# Substitutions in a minibinder against a SnoaL-like domain protein

Target, a SnoaL-like domain protein from Erythrobacteraceae: MSIDQFAKDFTAAVREDRADDYTAMWADDIVSCEPGEGPMSRCEGREQLQQKHDWWNANAEVHSFECAGPYVVGDQFAVNYSMDVTMDGERNEFHETAIYTVRDGKIAEERFFYPTGE

Starting minibinder, 68 residues: ISASAKIISVVVVDPKTGKYLTQPGPDVPDDVDPDALVIVLYAEGGRLDAEVVTKAEFEEIKARYEAQ

The site lay mostly on the target's strands. It combined a largely hydrophobic patch (target Y71, V73, A78, I99 and F113), a more polar stretch (target N80, S82, E93 and H95) and a loop carrying target Y114 and P115. The binder met it with four strands.

All structures and outcomes here came from computational prediction, and none from experiment. Each mutant was made from the baseline, the best design at that point, and compared with it. Residues are the binder's unless marked as the target's.

## 1. K to R at position 19, I to H at position 39

K19, on strand 2, lay against target E93, and I39, on strand 3, against target H95, F113, Y114 and P115. Predicted binding after these substitutions was weaker.

R19 kept its contact and added a hydrogen bond to target N92, but H39 retained only target F113. V11 and Y20 also lost contacts. Poorer packing at position 39 was a plausible cause, though the two effects were not separated.

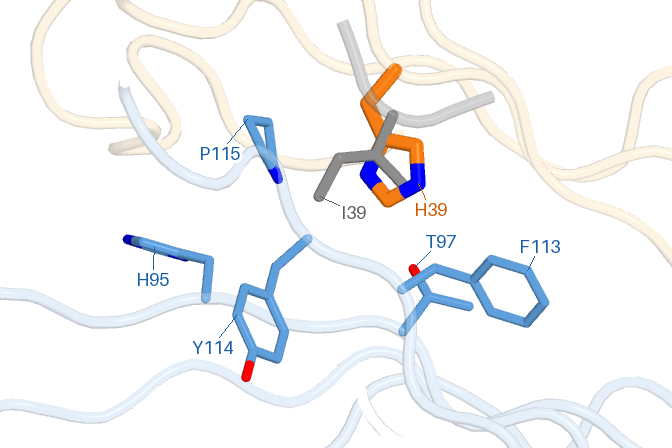
I to H at position 39 (old side chain gray, new orange), with target H95, F113, Y114 and P115 in blue. Throughout, dashed lines are the polar contacts of just the one model drawn; the description keeps to bonds found in a majority of the models.

## 2. K to N at position 16, A to L at position 50

Loop residue K16 had no lasting target contact, while A50, on strand 4, touched target F113. The mutant was predicted to underperform the baseline by a wide margin.

N16 stayed free, and L50 reached target T97 and I99 as well as F113. However, V11 lost target H95, and Y20 lost target S82 and E93. The bulkier leucine may have shifted the sheet, at a cost elsewhere.

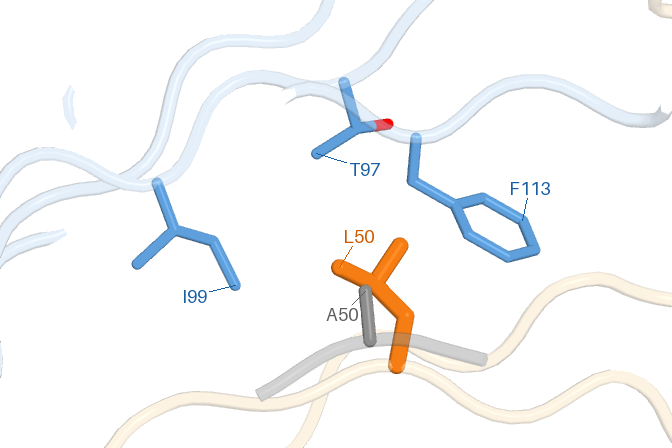
A to L at position 50, with target T97, I99 and F113.

## 3. Y to I at position 65

Y65 sat in the helix and did not engage the target. The computed effect on binding was positive, and the mutant became the baseline.

I65 did not engage it either, so the contacts did not explain the gain. An effect on the binder's own fold was one possibility.

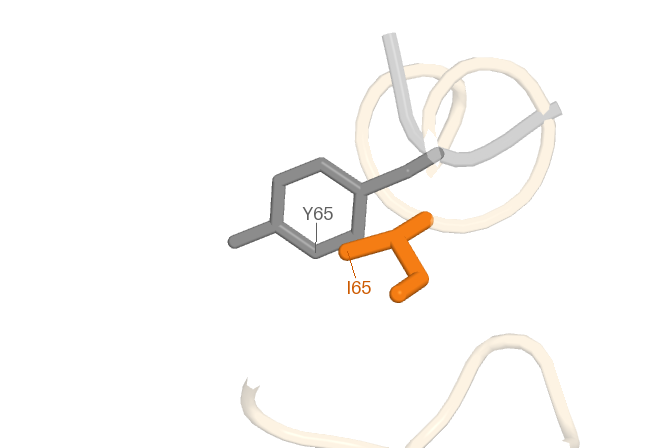
Y to I at position 65, with no target residue near enough to draw.

## 4. L to R at position 48

L48, on strand 4, nestled among target V73, Q76, F77, A78 and I99, with a backbone hydrogen bond to target Q76. The prediction classed this mutant as strongly affinity-reducing.

The binder could no longer be placed reliably. A long, charged side chain probably fitted poorly in these mostly nonpolar surroundings.

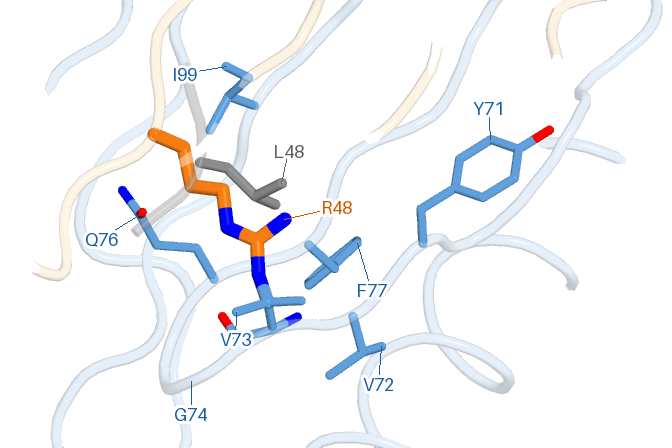
L to R at position 48, with target V73, Q76, F77 and I99.

## 5. L to D at position 41, L to F at position 48

L41, on strand 3, covered target Y71, A78, T97 and I99, sharing the hydrophobic patch with L48. Modelled binding after the pair was far weaker.

No dependable arrangement of the complex emerged. Burying aspartate's charge was likely costly, and phenylalanine may have been too bulky, but neither was tested alone.

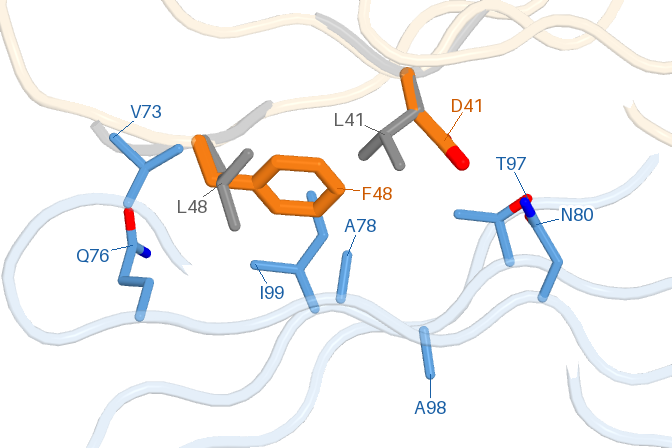
L to D at position 41 and L to F at position 48, laid onto the earlier design's pose, with target V73, A78, T97 and I99.

## 6. L to D at position 48

L48 filled the patch around target V73, A78 and I99. In the prediction, the mutant fell far short of the baseline.

Its position on the target was uncertain. Since both charges fared badly here, the loss of hydrophobic packing probably mattered more than the sign of the charge.

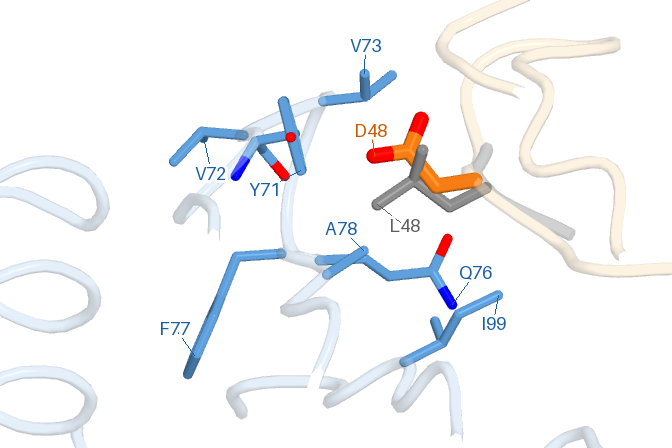
L to D at position 48, laid onto the earlier design's pose, with target V73, Q76, A78 and I99.

## 7. I to Q at position 39

I39 rested on target H95, F113, Y114 and P115. The substitution's predicted effect on binding was negative.

Q39 exchanged that packing for a hydrogen bond to target T97. P15 gained a backbone hydrogen bond with target G117, while V11, Y20 and P24 lost contacts. The new polar bonds apparently could not replace a nonpolar side chain lying against the target's rings.

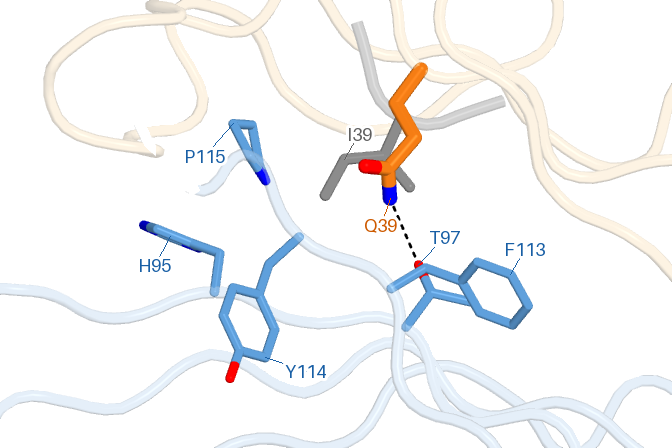
I to Q at position 39, with target H95, T97, F113, Y114 and P115.

## 8. D to E at position 49

D49, on strand 4, formed a salt bridge with target R111. The mutant was computed to be roughly affinity-neutral and was not kept.

E49 made the same bridge, which suggested that the extra methylene group mattered little.

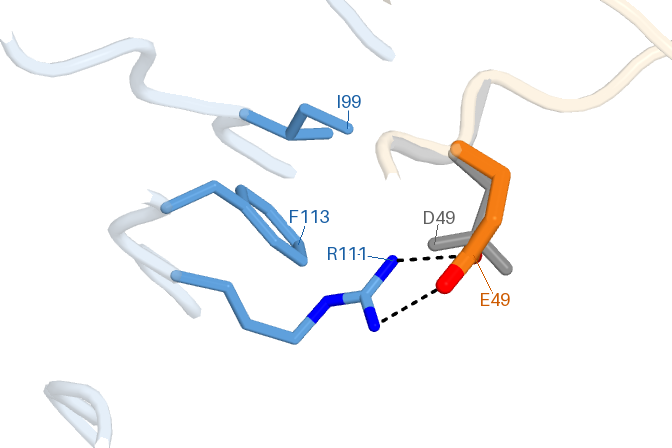
D to E at position 49, with target I99, R111 and F113.

## 9. K to I at position 19, D to G at position 49

K19 touched target E93, and D49 paired with target R111. Predicted binding was stronger, and both substitutions joined I65 in the baseline.

I19 had no persistent contact, and G49 only grazed target I99. Packing shifted elsewhere: V11 gained target N80, V13 moved from target P115 to H95, I39 moved from target H95 to E96, and P24 left target N80. The salt bridge seemed dispensable, and the sheet may have settled better, but neither substitution could be credited alone.

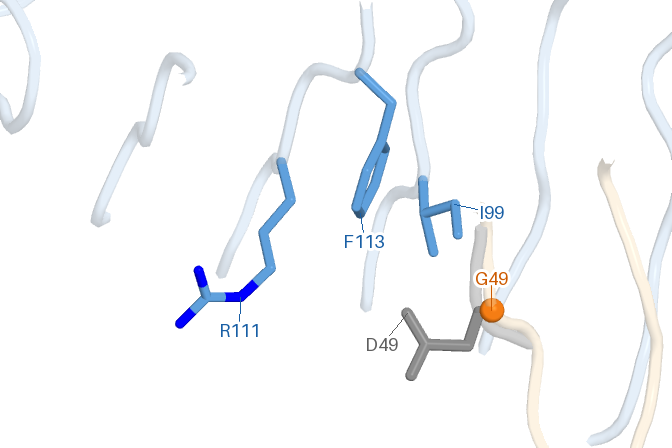
D to G at position 49, with target I99, R111 and F113.

## 10. Y to R at position 20

Y20, on strand 2, lay across target S82, E93 and H95. The mutant was predicted to roughly match the baseline, which kept tyrosine.

R20 held no stable contact, while V13 regained target P115. The ring's packing on this polar stretch apparently contributed little.

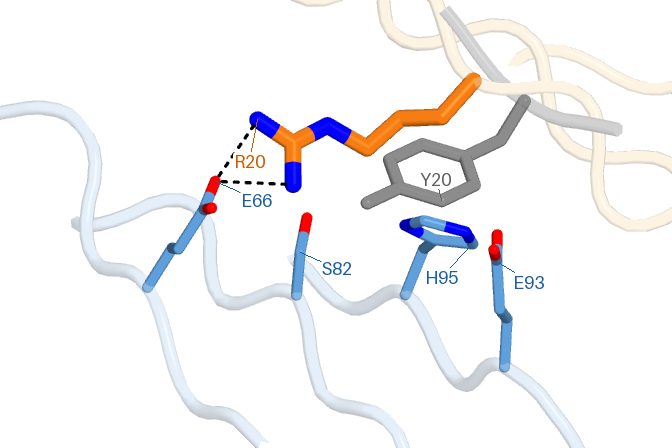
Y to R at position 20, with target S82, E93 and H95.

## 11. I to H at position 39, A to Y at position 43

I39 contacted target E96, F113, Y114 and P115, and A43, further along strand 3, touched target V73. The modelled effect on binding was strongly negative.

The complex was too uncertain to assign contacts. Histidine may have weakened packing, as suspected in mutant 1, and tyrosine may have crowded a space suited to alanine.

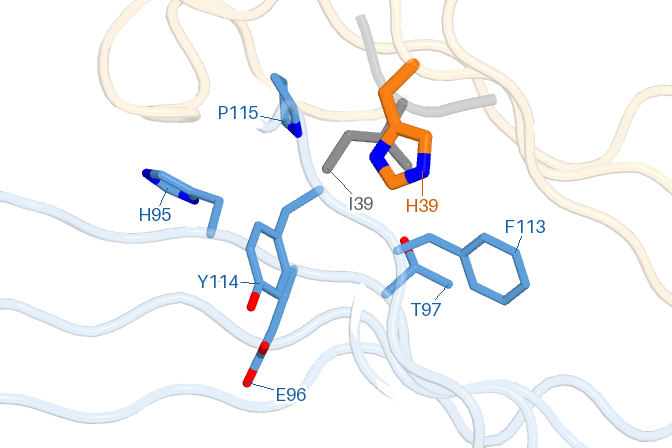
I to H at position 39, with target E96, F113, Y114 and P115.

## 12. R to P at position 47

In this baseline, R47 on strand 4 only brushed target V73 and Q76. The mutant was predicted to be sharply affinity-reducing.

P47 still skimmed target Q76, but A43 lost target V73 and L48 lost target A78. Proline restricts the backbone and lacks an amide hydrogen, so it probably distorted the strand that presented L48.

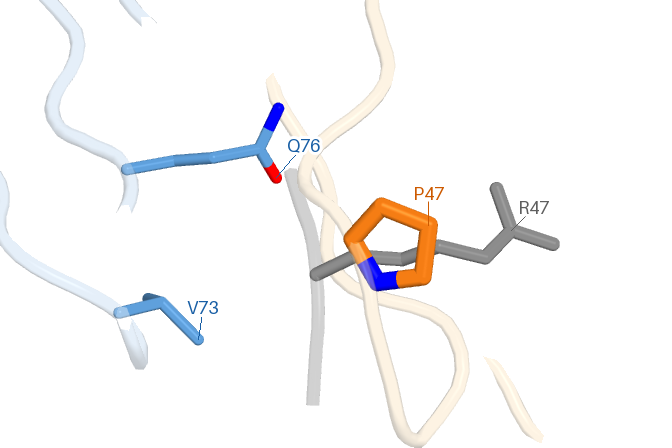
R to P at position 47, with target V73 and Q76.

## 13. T to A at position 22

T22, on strand 2, made marginal contact with target S82. Computed binding was about the same, and threonine stayed.

A22 had no regular partner, and V11 lost target H95. The threonine side chain seemed to add little.

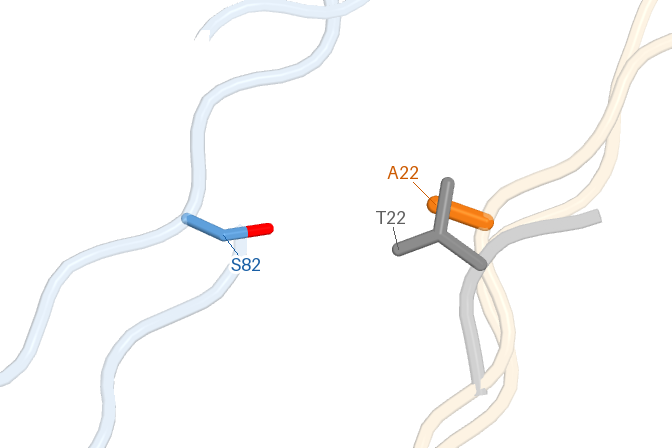
T to A at position 22, with target S82.

## 14. S to T at position 9, Y to Q at position 20

S9, on strand 1, hydrogen-bonded to target N80, and Y20 covered target S82, E93 and H95. The prediction put this pair about level with the baseline, and neither substitution was kept.

T9 preserved its bond and touched target Y71, while Q20 hydrogen-bonded to target S82 and H95. The packing shifts of V11, V13, P24 and I39 seen in mutant 9 reversed. The added bonds may have merely replaced bonds to water.

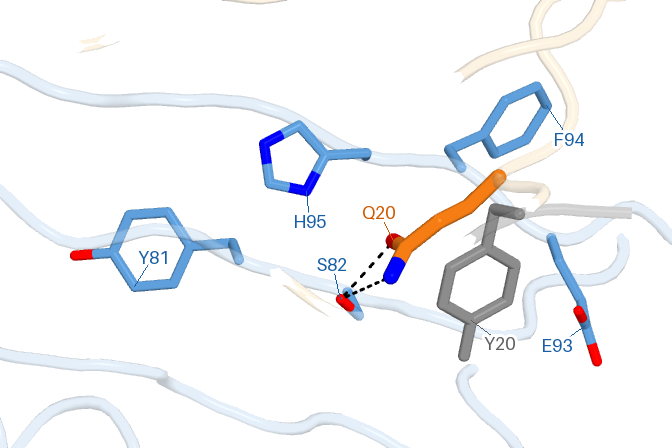
Y to Q at position 20, with target S82, E93 and H95.

## 15. G to H at position 46

G46, in a loop, lightly touched target V73 and G74. The expected effect on binding was essentially neutral, and glycine remained.

H46 also reached target Q76, but all its contacts were glancing. The loop seemed to have room for a ring without profiting from it.

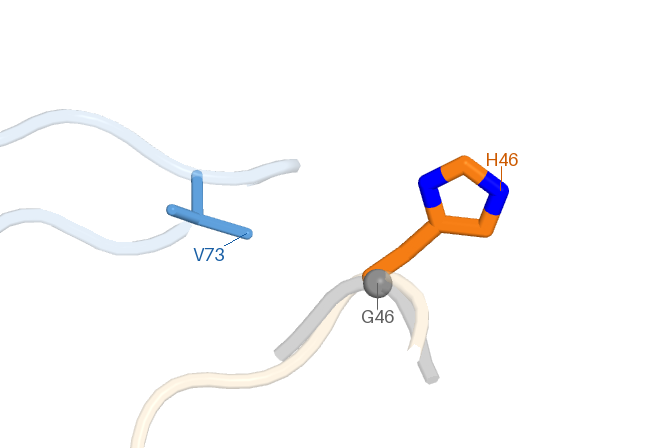
G to H at position 46, with target V73.

## 16. I to L at position 39, L to G at position 48

I39 lay against target E96 and F113 to P115, and L48 occupied the hydrophobic patch. The mutant's predicted class was strongly affinity-reducing.

No trustworthy placement was found. Removing the side chain at position 48 was the likelier cause, given mutants 4 and 6, although L39 could have contributed.

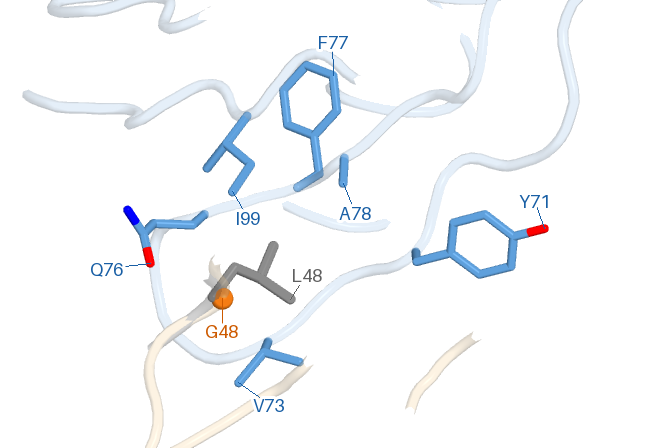
L to G at position 48, laid onto the earlier design's pose, with target V73, Q76, A78 and I99.

## 17. T to N at position 22

T22 was just within reach of target S82. Predicted binding was little changed, so the baseline stood.

N22 formed a hydrogen bond to target N80. With alanine and asparagine both tolerated, this position appeared to be peripheral.

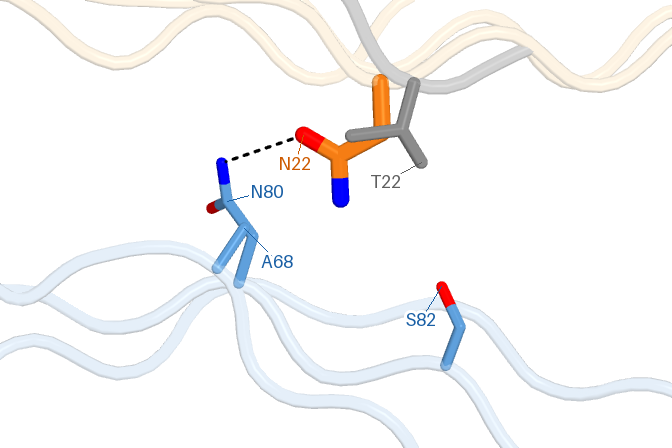
T to N at position 22, with target A68, N80 and S82.

## 18. V to I at position 13

V13, on strand 1, touched target H95. The mutant was computed to outperform the baseline and replaced it.

I13 contacted both target H95 and P115. Its extra carbon probably let it span two rings that valine had tended to alternate between.

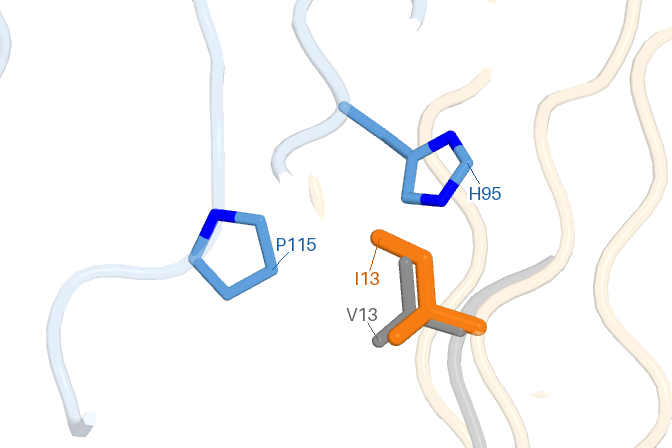
V to I at position 13, with target H95 and P115.

## 19. A to Y at position 43, A to E at position 50

A43 faced target V73, and A50 faced target F113. The predicted effect on binding was large and negative.

The model gave no reliable geometry for the complex. Bulk at position 43, charge beside target F113, or both may have kept the sheets apart.

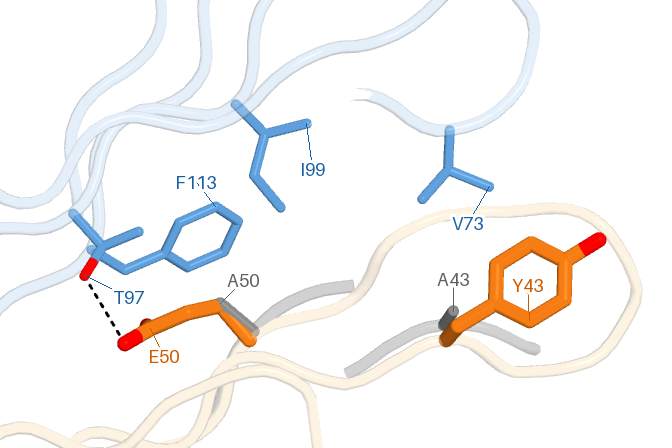
A to Y at position 43 and A to E at position 50, with target V73, T97, I99 and F113.

## The final design

Mutant 18 was the best overall, with far better predicted binding than the start. It carried V to I at position 13, K to I at position 19, D to G at position 49 and Y to I at position 65, and its interface was modelled with confidence.

Final sequence: ISASAKIISVVVIDPKTGIYLTQPGPDVPDDVDPDALVIVLYAEGGRLGAEVVTKAEFEEIKARIEAQ

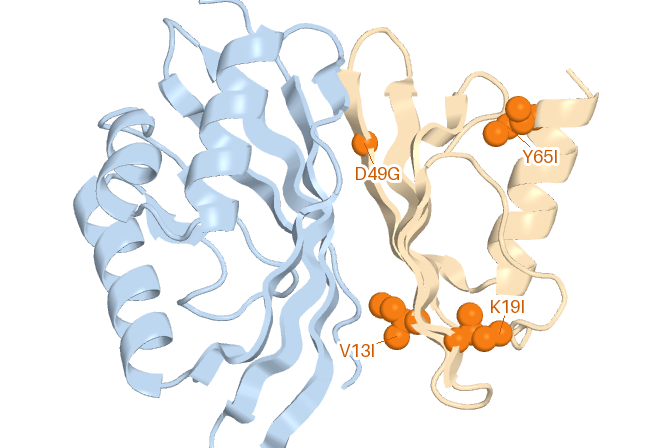
The final complex, with the target pale blue, the binder pale orange and side chains that differ from the start as orange spheres.

## What this target wants from a binder

The predictions favored a sheet presenting aliphatic side chains. The clearest cases were L48 against target V73, A78 and I99, I39 against target F113 to P115, and I13 spanning target H95 and P115. They also supported leucine at position 41 and small residues at 43 and 50, although these were changed only in pairs. S9 supplied a hydrogen bond to target N80, which threonine could also make.

Positions 20, 22 and 46 tolerated the changes tried, and extra hydrogen bonds to the polar stretch brought no predicted gain. The favored design did without the salt bridge to target R111, combining G49 with I19, and had isoleucine at position 65, away from the interface.

The predictions disfavored charge at position 48, polar side chains at 39 and proline at 47. With less certainty about the individual cause, they also disfavored glycine at 48, charge at 41, and bulkier residues at 43 and 50.